The binder covers a patch of a DUF4019 domain-containing protein from a Pseudomonadota bacterium: one helical face, mixing charged and hydrophobic side chains, and the strands and loops beside it. It is an 88-residue minibinder that meets this surface mainly with its first and fourth helices.

The target: MKKHTRLFVTVLTFISLSTINAQISEQSAKNISNQLFNSCEKNNYKSVADILAYHGSDESRLYKDTYNYSNSKEASDVKRFCNRLKAMIEISDSYELGKLRSRKIYGQEVKSLDVTFKSGNQKIKNKLIFIDIKGATAVYKFE

The starting binder: MSFSGSEDGRSEFASILRAFLEFYKKELSKEEIEALNKIIRLVENGDDLEAIEEALRELREKTNKRKVKRVVRFFEEYLSEIEEEEEE

Computed backbone of the complex, before any changes:
Amino acid sequence: MKKHTRLFVTVLTFISLSTINAQISEQSAKNISNQLFNSCEKNNYKSVADILAYHGSDESRLYKDTYNYSNSKEASDVKRFCNRLKAMIEISDSYELGKLRSRKIYGQEVKSLDVTFKSGNQKIKNKLIFIDIKGATAVYKFE
Amino acid sequence: MSFSGSEDGRSEFASILRAFLEFYKKELSKEEIEALNKIIRLVENGDDLEAIEEALRELREKTNKRKVKRVVRFFEEYLSEIEEEEEE
């Protein structure tokens, strides 16, 4: 079932490069999401910083770096991100990870994973957005 | 709802309180709903953190629902993080 297209070397190379550069399969996104939620719940903020895309004021780091937990302002941002996720988990009965989709954010193609928080018959739908940073899957945004 | 870790802590706090209210509106008493709406207003109006903390404590002490007590304690902790951010 693998890559058996006869457009073969060029197509395989392109597909392989896209796969390597994307690195973001539905399973890897779900794995990173579960790691994120677990790390946030355990207050393992250093581990969260390592997979959370930088959103601070240094524009040269946007889309290129994750957070540095040794920097106090960045540590505060990571804690706040985690506290938001912990709050959504706390106020809900459960959450469900859904489908991975490609979408555009400000003209850039990214991967989006549905996250649905549930309580009784009510649902609140959010998304985790992922980008590739230096060959690794990083969480870009929770929306 | 969206956030990136650089958004205002009060705005995020109010958003989560509204999500809690949406989830549990039909299970909460009228008094609990009113208390939550008061807390949301205090947060959105930029009132002193002490006033918000007192309103949370009043809700925690008055409610007989274990879920509400647990969630309020979580919000009290969240408020401490906002306080630390605003002190610099």

All structures and outcomes here come from a prediction model, and none has been checked by experiment. Every replacement is made in the binder, and each mutant is compared with the parent sequence, the best design up to that point.

## The C-terminus

Binder E88 ends the chain and has no lasting contact with the target. What does E88→D do to predicted affinity?

It leaves it alone. Aspartate keeps the charge and likewise finds no partner, so the parent sequence stays.

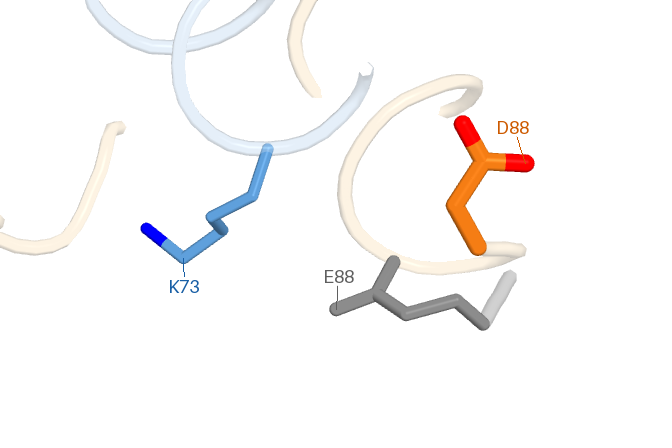
E88→D near target K73, with the old side chain gray, the new one orange and target residues blue. Throughout, dashed lines are the polar contacts of just the one model drawn; the discussion ignores those that don't recur across predictions.

## A ring and a charge

Binder F3, in the opening loop, rests on target F81 and R84, while R70, on helix 4, pairs with target E90. With F3→Q and R70→A, is predicted binding stronger or weaker?

Neither; it is about equal. Q3 lets go, A70 only grazes E90, and the binder shifts. New contacts, including a hydrogen bond from binder K67 to the target's E90 backbone, may offset the losses. Neither replacement is kept.

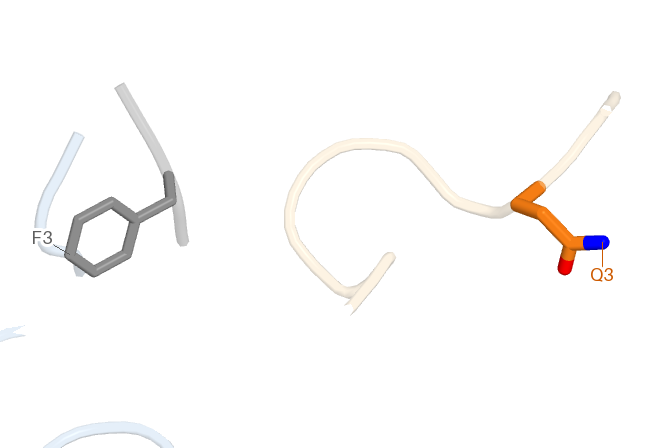
F3→Q, with the old binder overlaid on the new pose and no target residue close enough to draw.

## Position 8

Binder D8, on helix 1, brushes target R80. Does D8→N improve predicted recognition?

No, recognition is unaffected. Asparagine brushes R80 too, so the charge probably contributes little. The parent sequence stands.

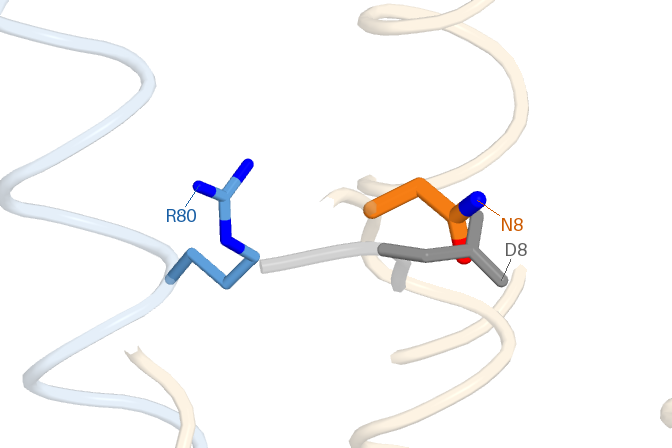
D8→N beside target R80.

## Positions 7 and 75

Binder E7 has no steady partner, and F75 just reaches target I91. Is predicted binding gained or reduced with E7→M and F75→N?

Neither; it is unchanged. The binder shifts, N75 makes no lasting contact, and M7 hydrogen-bonds to target R80 through its backbone, which needs no particular side chain. Neither is carried forward.

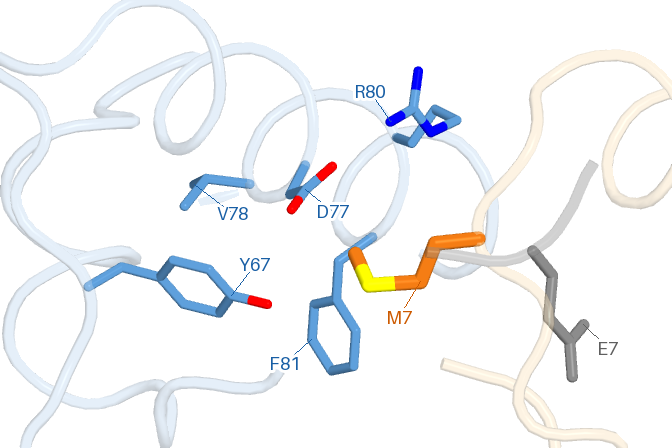
E7→M near target Y67, D77, R80 and F81.

## Neighbours on helix 1

Binder E22 grazes target Q122. F23 lies against target I91, S92 and the stretch from F117 to I124. After E22→Q and F23→L, is predicted binding up, down or flat?

Up, by a large margin. Q22 hydrogen-bonds to the backbone of target K123 and leans on I124. L23 keeps all the ring's partners except F117, and binder F75 settles onto target I91. The smaller leucine may seat the helix better, while glutamine can donate a hydrogen bond that glutamate cannot. The credit cannot be divided, and both enter the parent sequence.

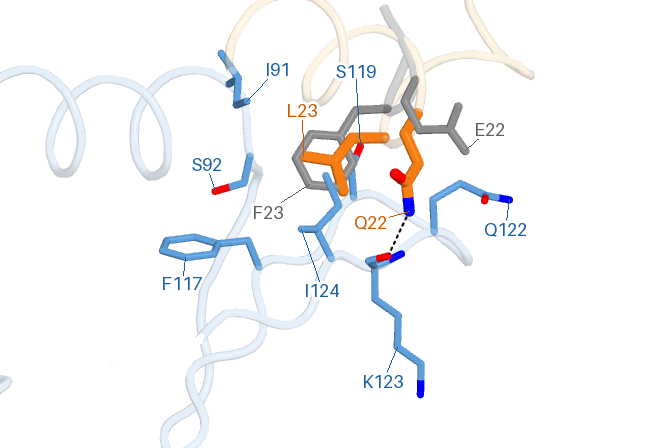
E22→Q and F23→L among target I91, S92, F117, S119 and Q122 to I124.

## Position 71

Binder V71, on helix 4, sits against target I91. Does predicted binding go down after V71→I?

No, it goes up instead. Isoleucine touches the same residue, and its extra carbon probably fills the hydrophobic contact more snugly. Binder Y24 also regains a hydrogen bond to the I91 backbone. This mutant becomes the parent sequence.

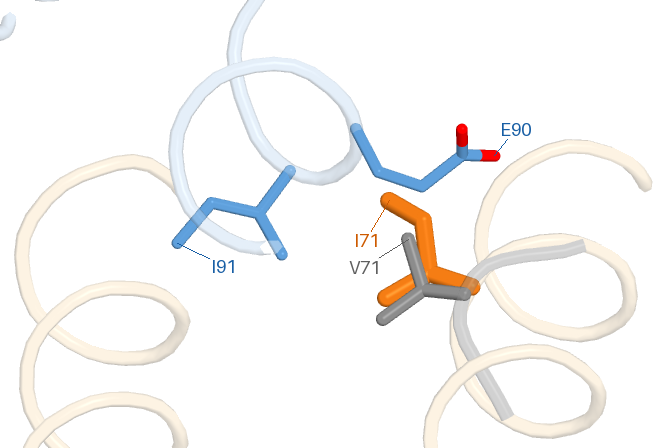
V71→I beside target E90 and I91.

## Positions 5 and 12

Binder G5 has no steady contact, and E12 now only skims target R80 and R84. What do G5→Q and E12→T do to predicted affinity?

They leave it alone. The pose shifts, T12 rests on R84, and Q5 stays free. An acid at position 12 seems dispensable despite the nearby arginines. We keep the parent sequence.

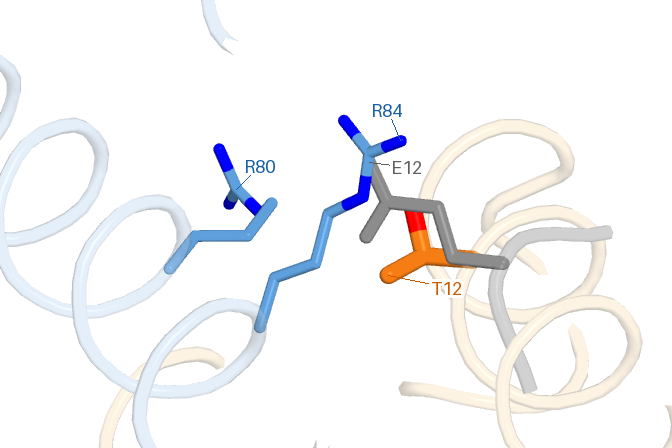
E12→T beside target R80 and R84.

## Two charged residues

Binder E27 has no lasting partner, while R70 holds target E90 by a salt bridge and a hydrogen bond to its backbone. Is the mutant with E27→L and R70→W predicted to bind more strongly or more weakly?

Much more weakly, so it is dropped. L27 stays free, and W70 lies on target A87 and E90. Binder I71 loses target I91, and binder K67 swaps target D93 for E90. Since the earlier mutant with alanine at 70 held level, tryptophan's bulk is a likelier culprit than the missing charge, though L27 may contribute.

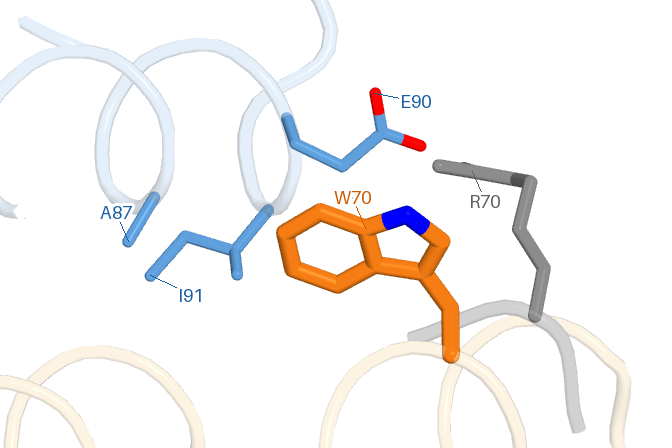
R70→W against target A87, E90 and I91.

## The tyrosine at 24

Binder Y24 hydrogen-bonds to the backbone of target I91 and rests on S119. Does Y24→R improve predicted recognition?

Yes, recognition improves. Arginine keeps that bond, adds another to S119 and forms a salt bridge with target D93. Its long, positive side chain seems well matched to an acid flanked by hydrogen-bond acceptors. R24 joins the parent sequence.

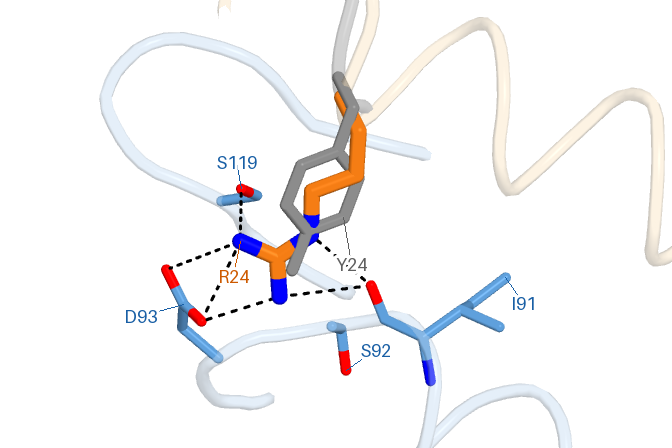
Y24→R among target I91, S92, D93 and S119.

## The arginine at 24

Binder R24 now links target I91, D93 and S119. Is predicted binding gained or reduced with R24→P?

Greatly reduced, and the model cannot place the binder with confidence. Proline cannot offer those polar bonds and, lacking a backbone NH, probably distorts helix 1. Arginine stays.

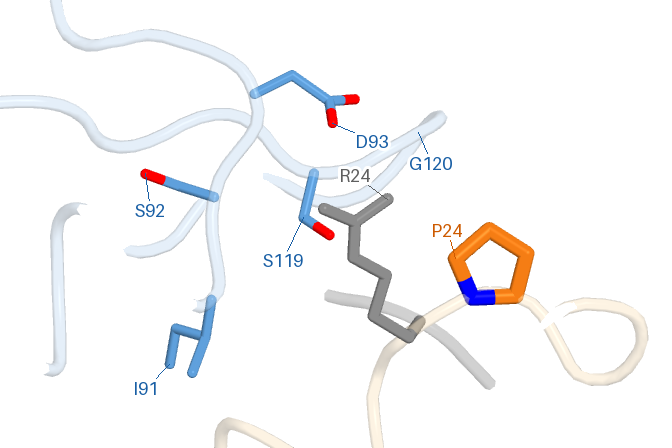
R24→P near target I91, S92, D93 and S119.

## Along helix 4

Binder V72 has no steady target contact, whereas F74 covers target K86, A87 and E90. Up, down or flat: where does predicted binding go with V72→I and F74→N?

Far down, and the mutant is set aside. N74 has only a hydrogen bond to E90, and I72 makes no contact. Binder F75 leaves target I91, and K67 leaves target D93. Helix 4 may sit differently, but this pair cannot tell us which replacement is responsible.

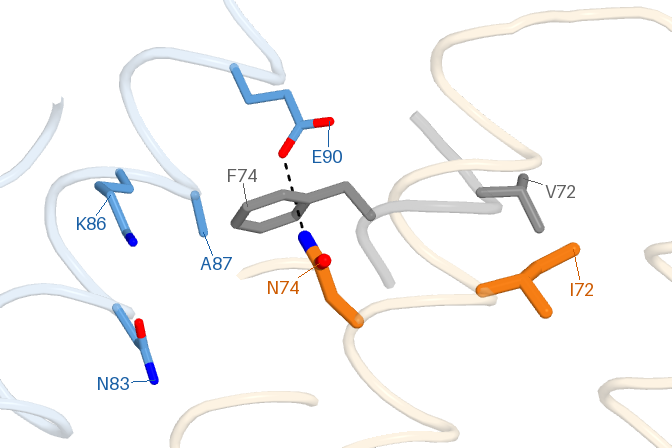
V72→I and F74→N, with target N83, K86, A87 and E90.

## Position 27

Binder E27 now lies near target D93, acid beside acid. Does predicted binding fall after E27→Q?

No, it stays level. Glutamine removes the like charge and hydrogen-bonds to target S119, so the repulsion was presumably mild. The parent sequence retains E27.

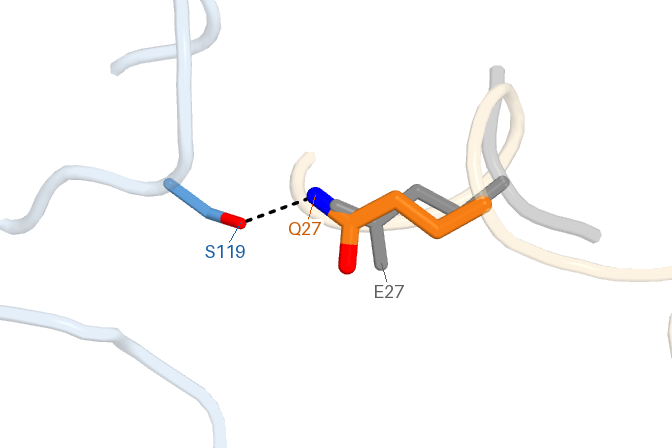
E27→Q beside target S119.

## Back to position 8

Binder D8 has no steady contact in the current parent sequence. What does D8→L do to predicted affinity?

It leaves it where it was. Leucine merely grazes target R80, probably burying too little surface to matter, and is not kept.

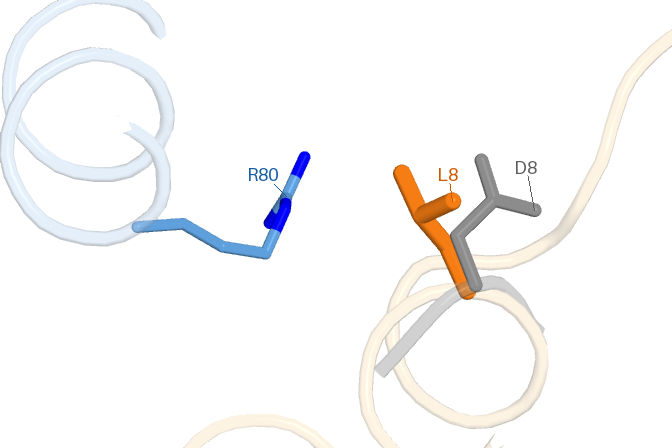
D8→L near target R80.

## The opening loop

Binder F3 now nestles against target H55, F81 and K141. Is predicted binding stronger or weaker with F3→V?

About equal. Valine gives up those contacts, which suggests that this loop adds little to the grip. The parent sequence carries on.

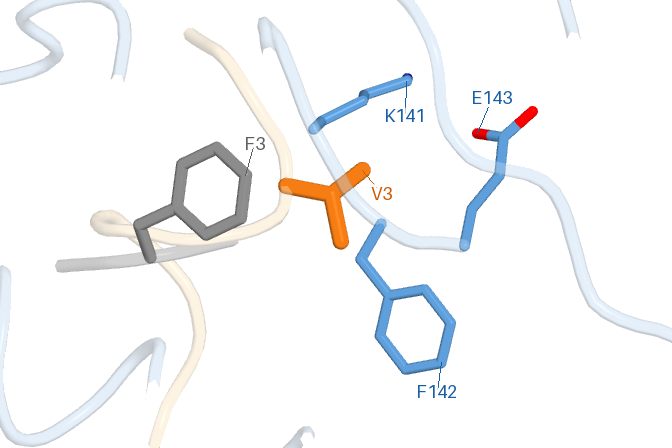
F3→V near target K141, F142 and E143, with the old binder overlaid on the new pose.

## Positions 9 and 74

Binder G9 has no lasting partner, and F74 lies across target K86, A87 and E90. Do G9→A and F74→N improve predicted recognition?

No, it is unaffected, and neither is kept. A9 brushes target R80, while N74 both touches and hydrogen-bonds to E90. Asparagine can therefore be tolerated here. The earlier drop may have come from V72→I or that particular pairing, unless A9 compensates now.

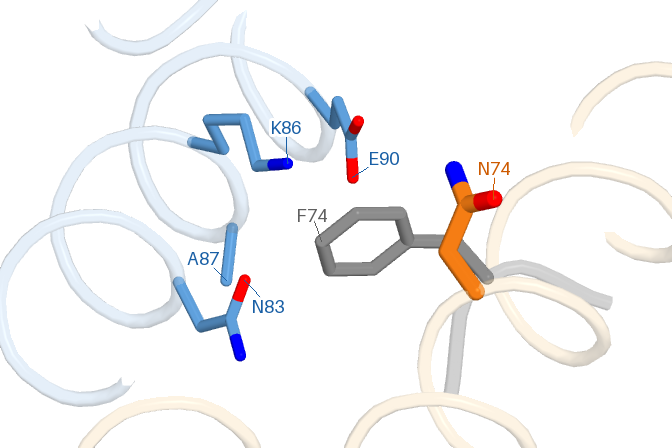
F74→N facing target N83, K86, A87 and E90.

## Position 16

Binder I16, on helix 1, contacts target R84 and A87. Is predicted binding gained or reduced with I16→V?

Neither. The shorter valine loses R84 but keeps A87, which is apparently enough. I16 remains.

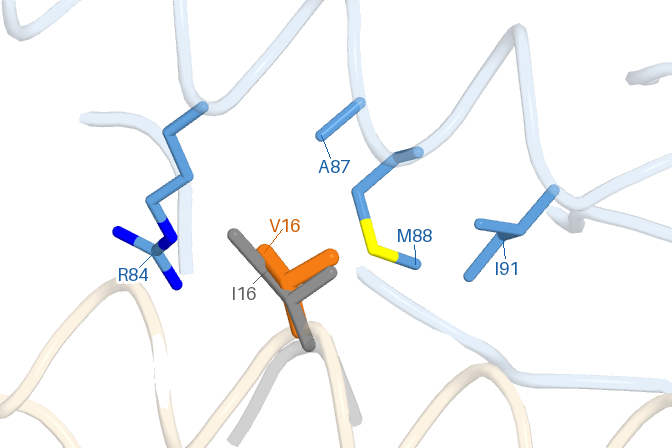
I16→V near target R84, A87, M88 and I91.

## Two phenylalanines

Binder F3 touches target H55, F81 and K141, and F74 touches target K86, A87 and E90. After F3→S and F74→H, is predicted binding up, down or flat?

Down, so the parent sequence holds. S3 loses contact, H74 keeps only E90, and binder Y78 slips off target A87. Each ring has been replaced before without cost, so losing both may be too much, or these particular substitutes may fit poorly.

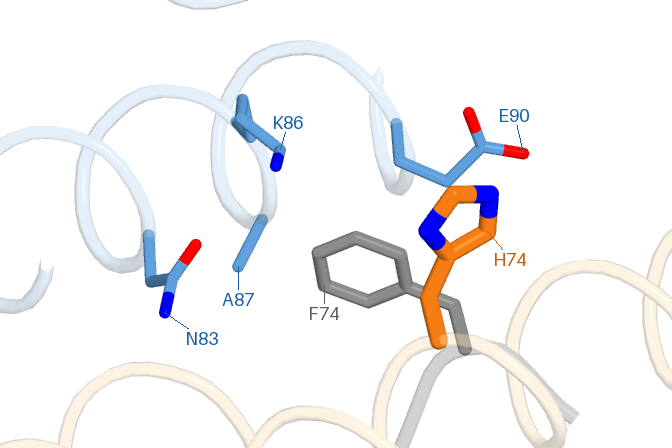
F74→H facing target N83, K86, A87 and E90.

## Position 23

Binder L23 fits among target I91, S92, K118, S119 and Q122 to I124. Does predicted binding go down with L23→A?

Yes, sharply. Alanine only skims S119, Q122 and I124. Binder Q22 also loses its hold on target K123 and I124, and binder A19 leaves target M88. A methyl group is probably too small to fill this pocket and steady its neighbours. Leucine stays.

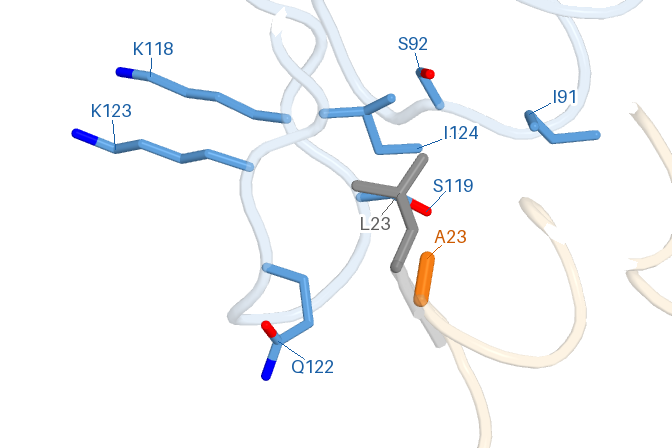
L23→A among target I91, S92, K118, S119 and Q122 to I124.

## What this target wants

The best design carries E22→Q, F23→L, Y24→R and V71→I. It has a confidently modelled interface and is predicted to bind far better than the start.

Its sequence: MSFSGSEDGRSEFASILRAFLQLRKKELSKEEIEALNKIIRLVENGDDLEAIEEALRELREKTNKRKVKRIVRFFEEYLSEIEEEEEE

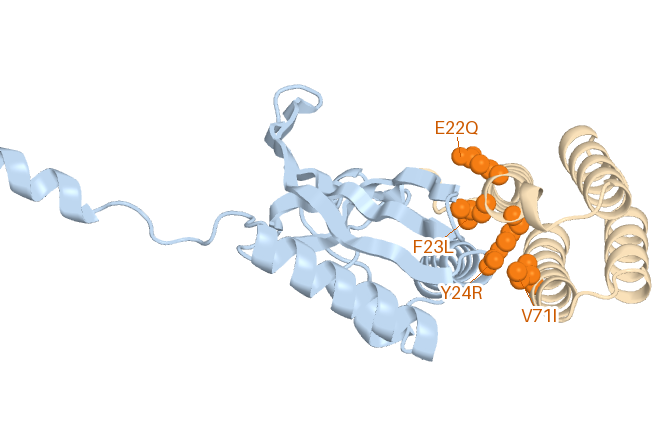
The final complex, with the target pale blue, the binder pale orange and the changed side chains as orange spheres.

The predictions favor a hydrophobic core around target I91, formed by binder F20, L23, I71 and F75. Position 23 calls for a substantial side chain, with leucine in the best design, and position 71 prefers isoleucine to valine. Beside this core they favor polar partners: glutamine at 22, tested only alongside L23, for the target's K123 backbone, and arginine at 24 for target D93, S119 and the I91 backbone.

Binder positions 3, 8, 12, 16 and 27 tolerate some change, and neither extra contacts nor like-charge relief guarantees a predicted gain. The clearest things to avoid are alanine at 23 and proline at 24. The predictions also disfavor W70 with L27, I72 with N74, and S3 with H74, although none of these replacements was tested alone.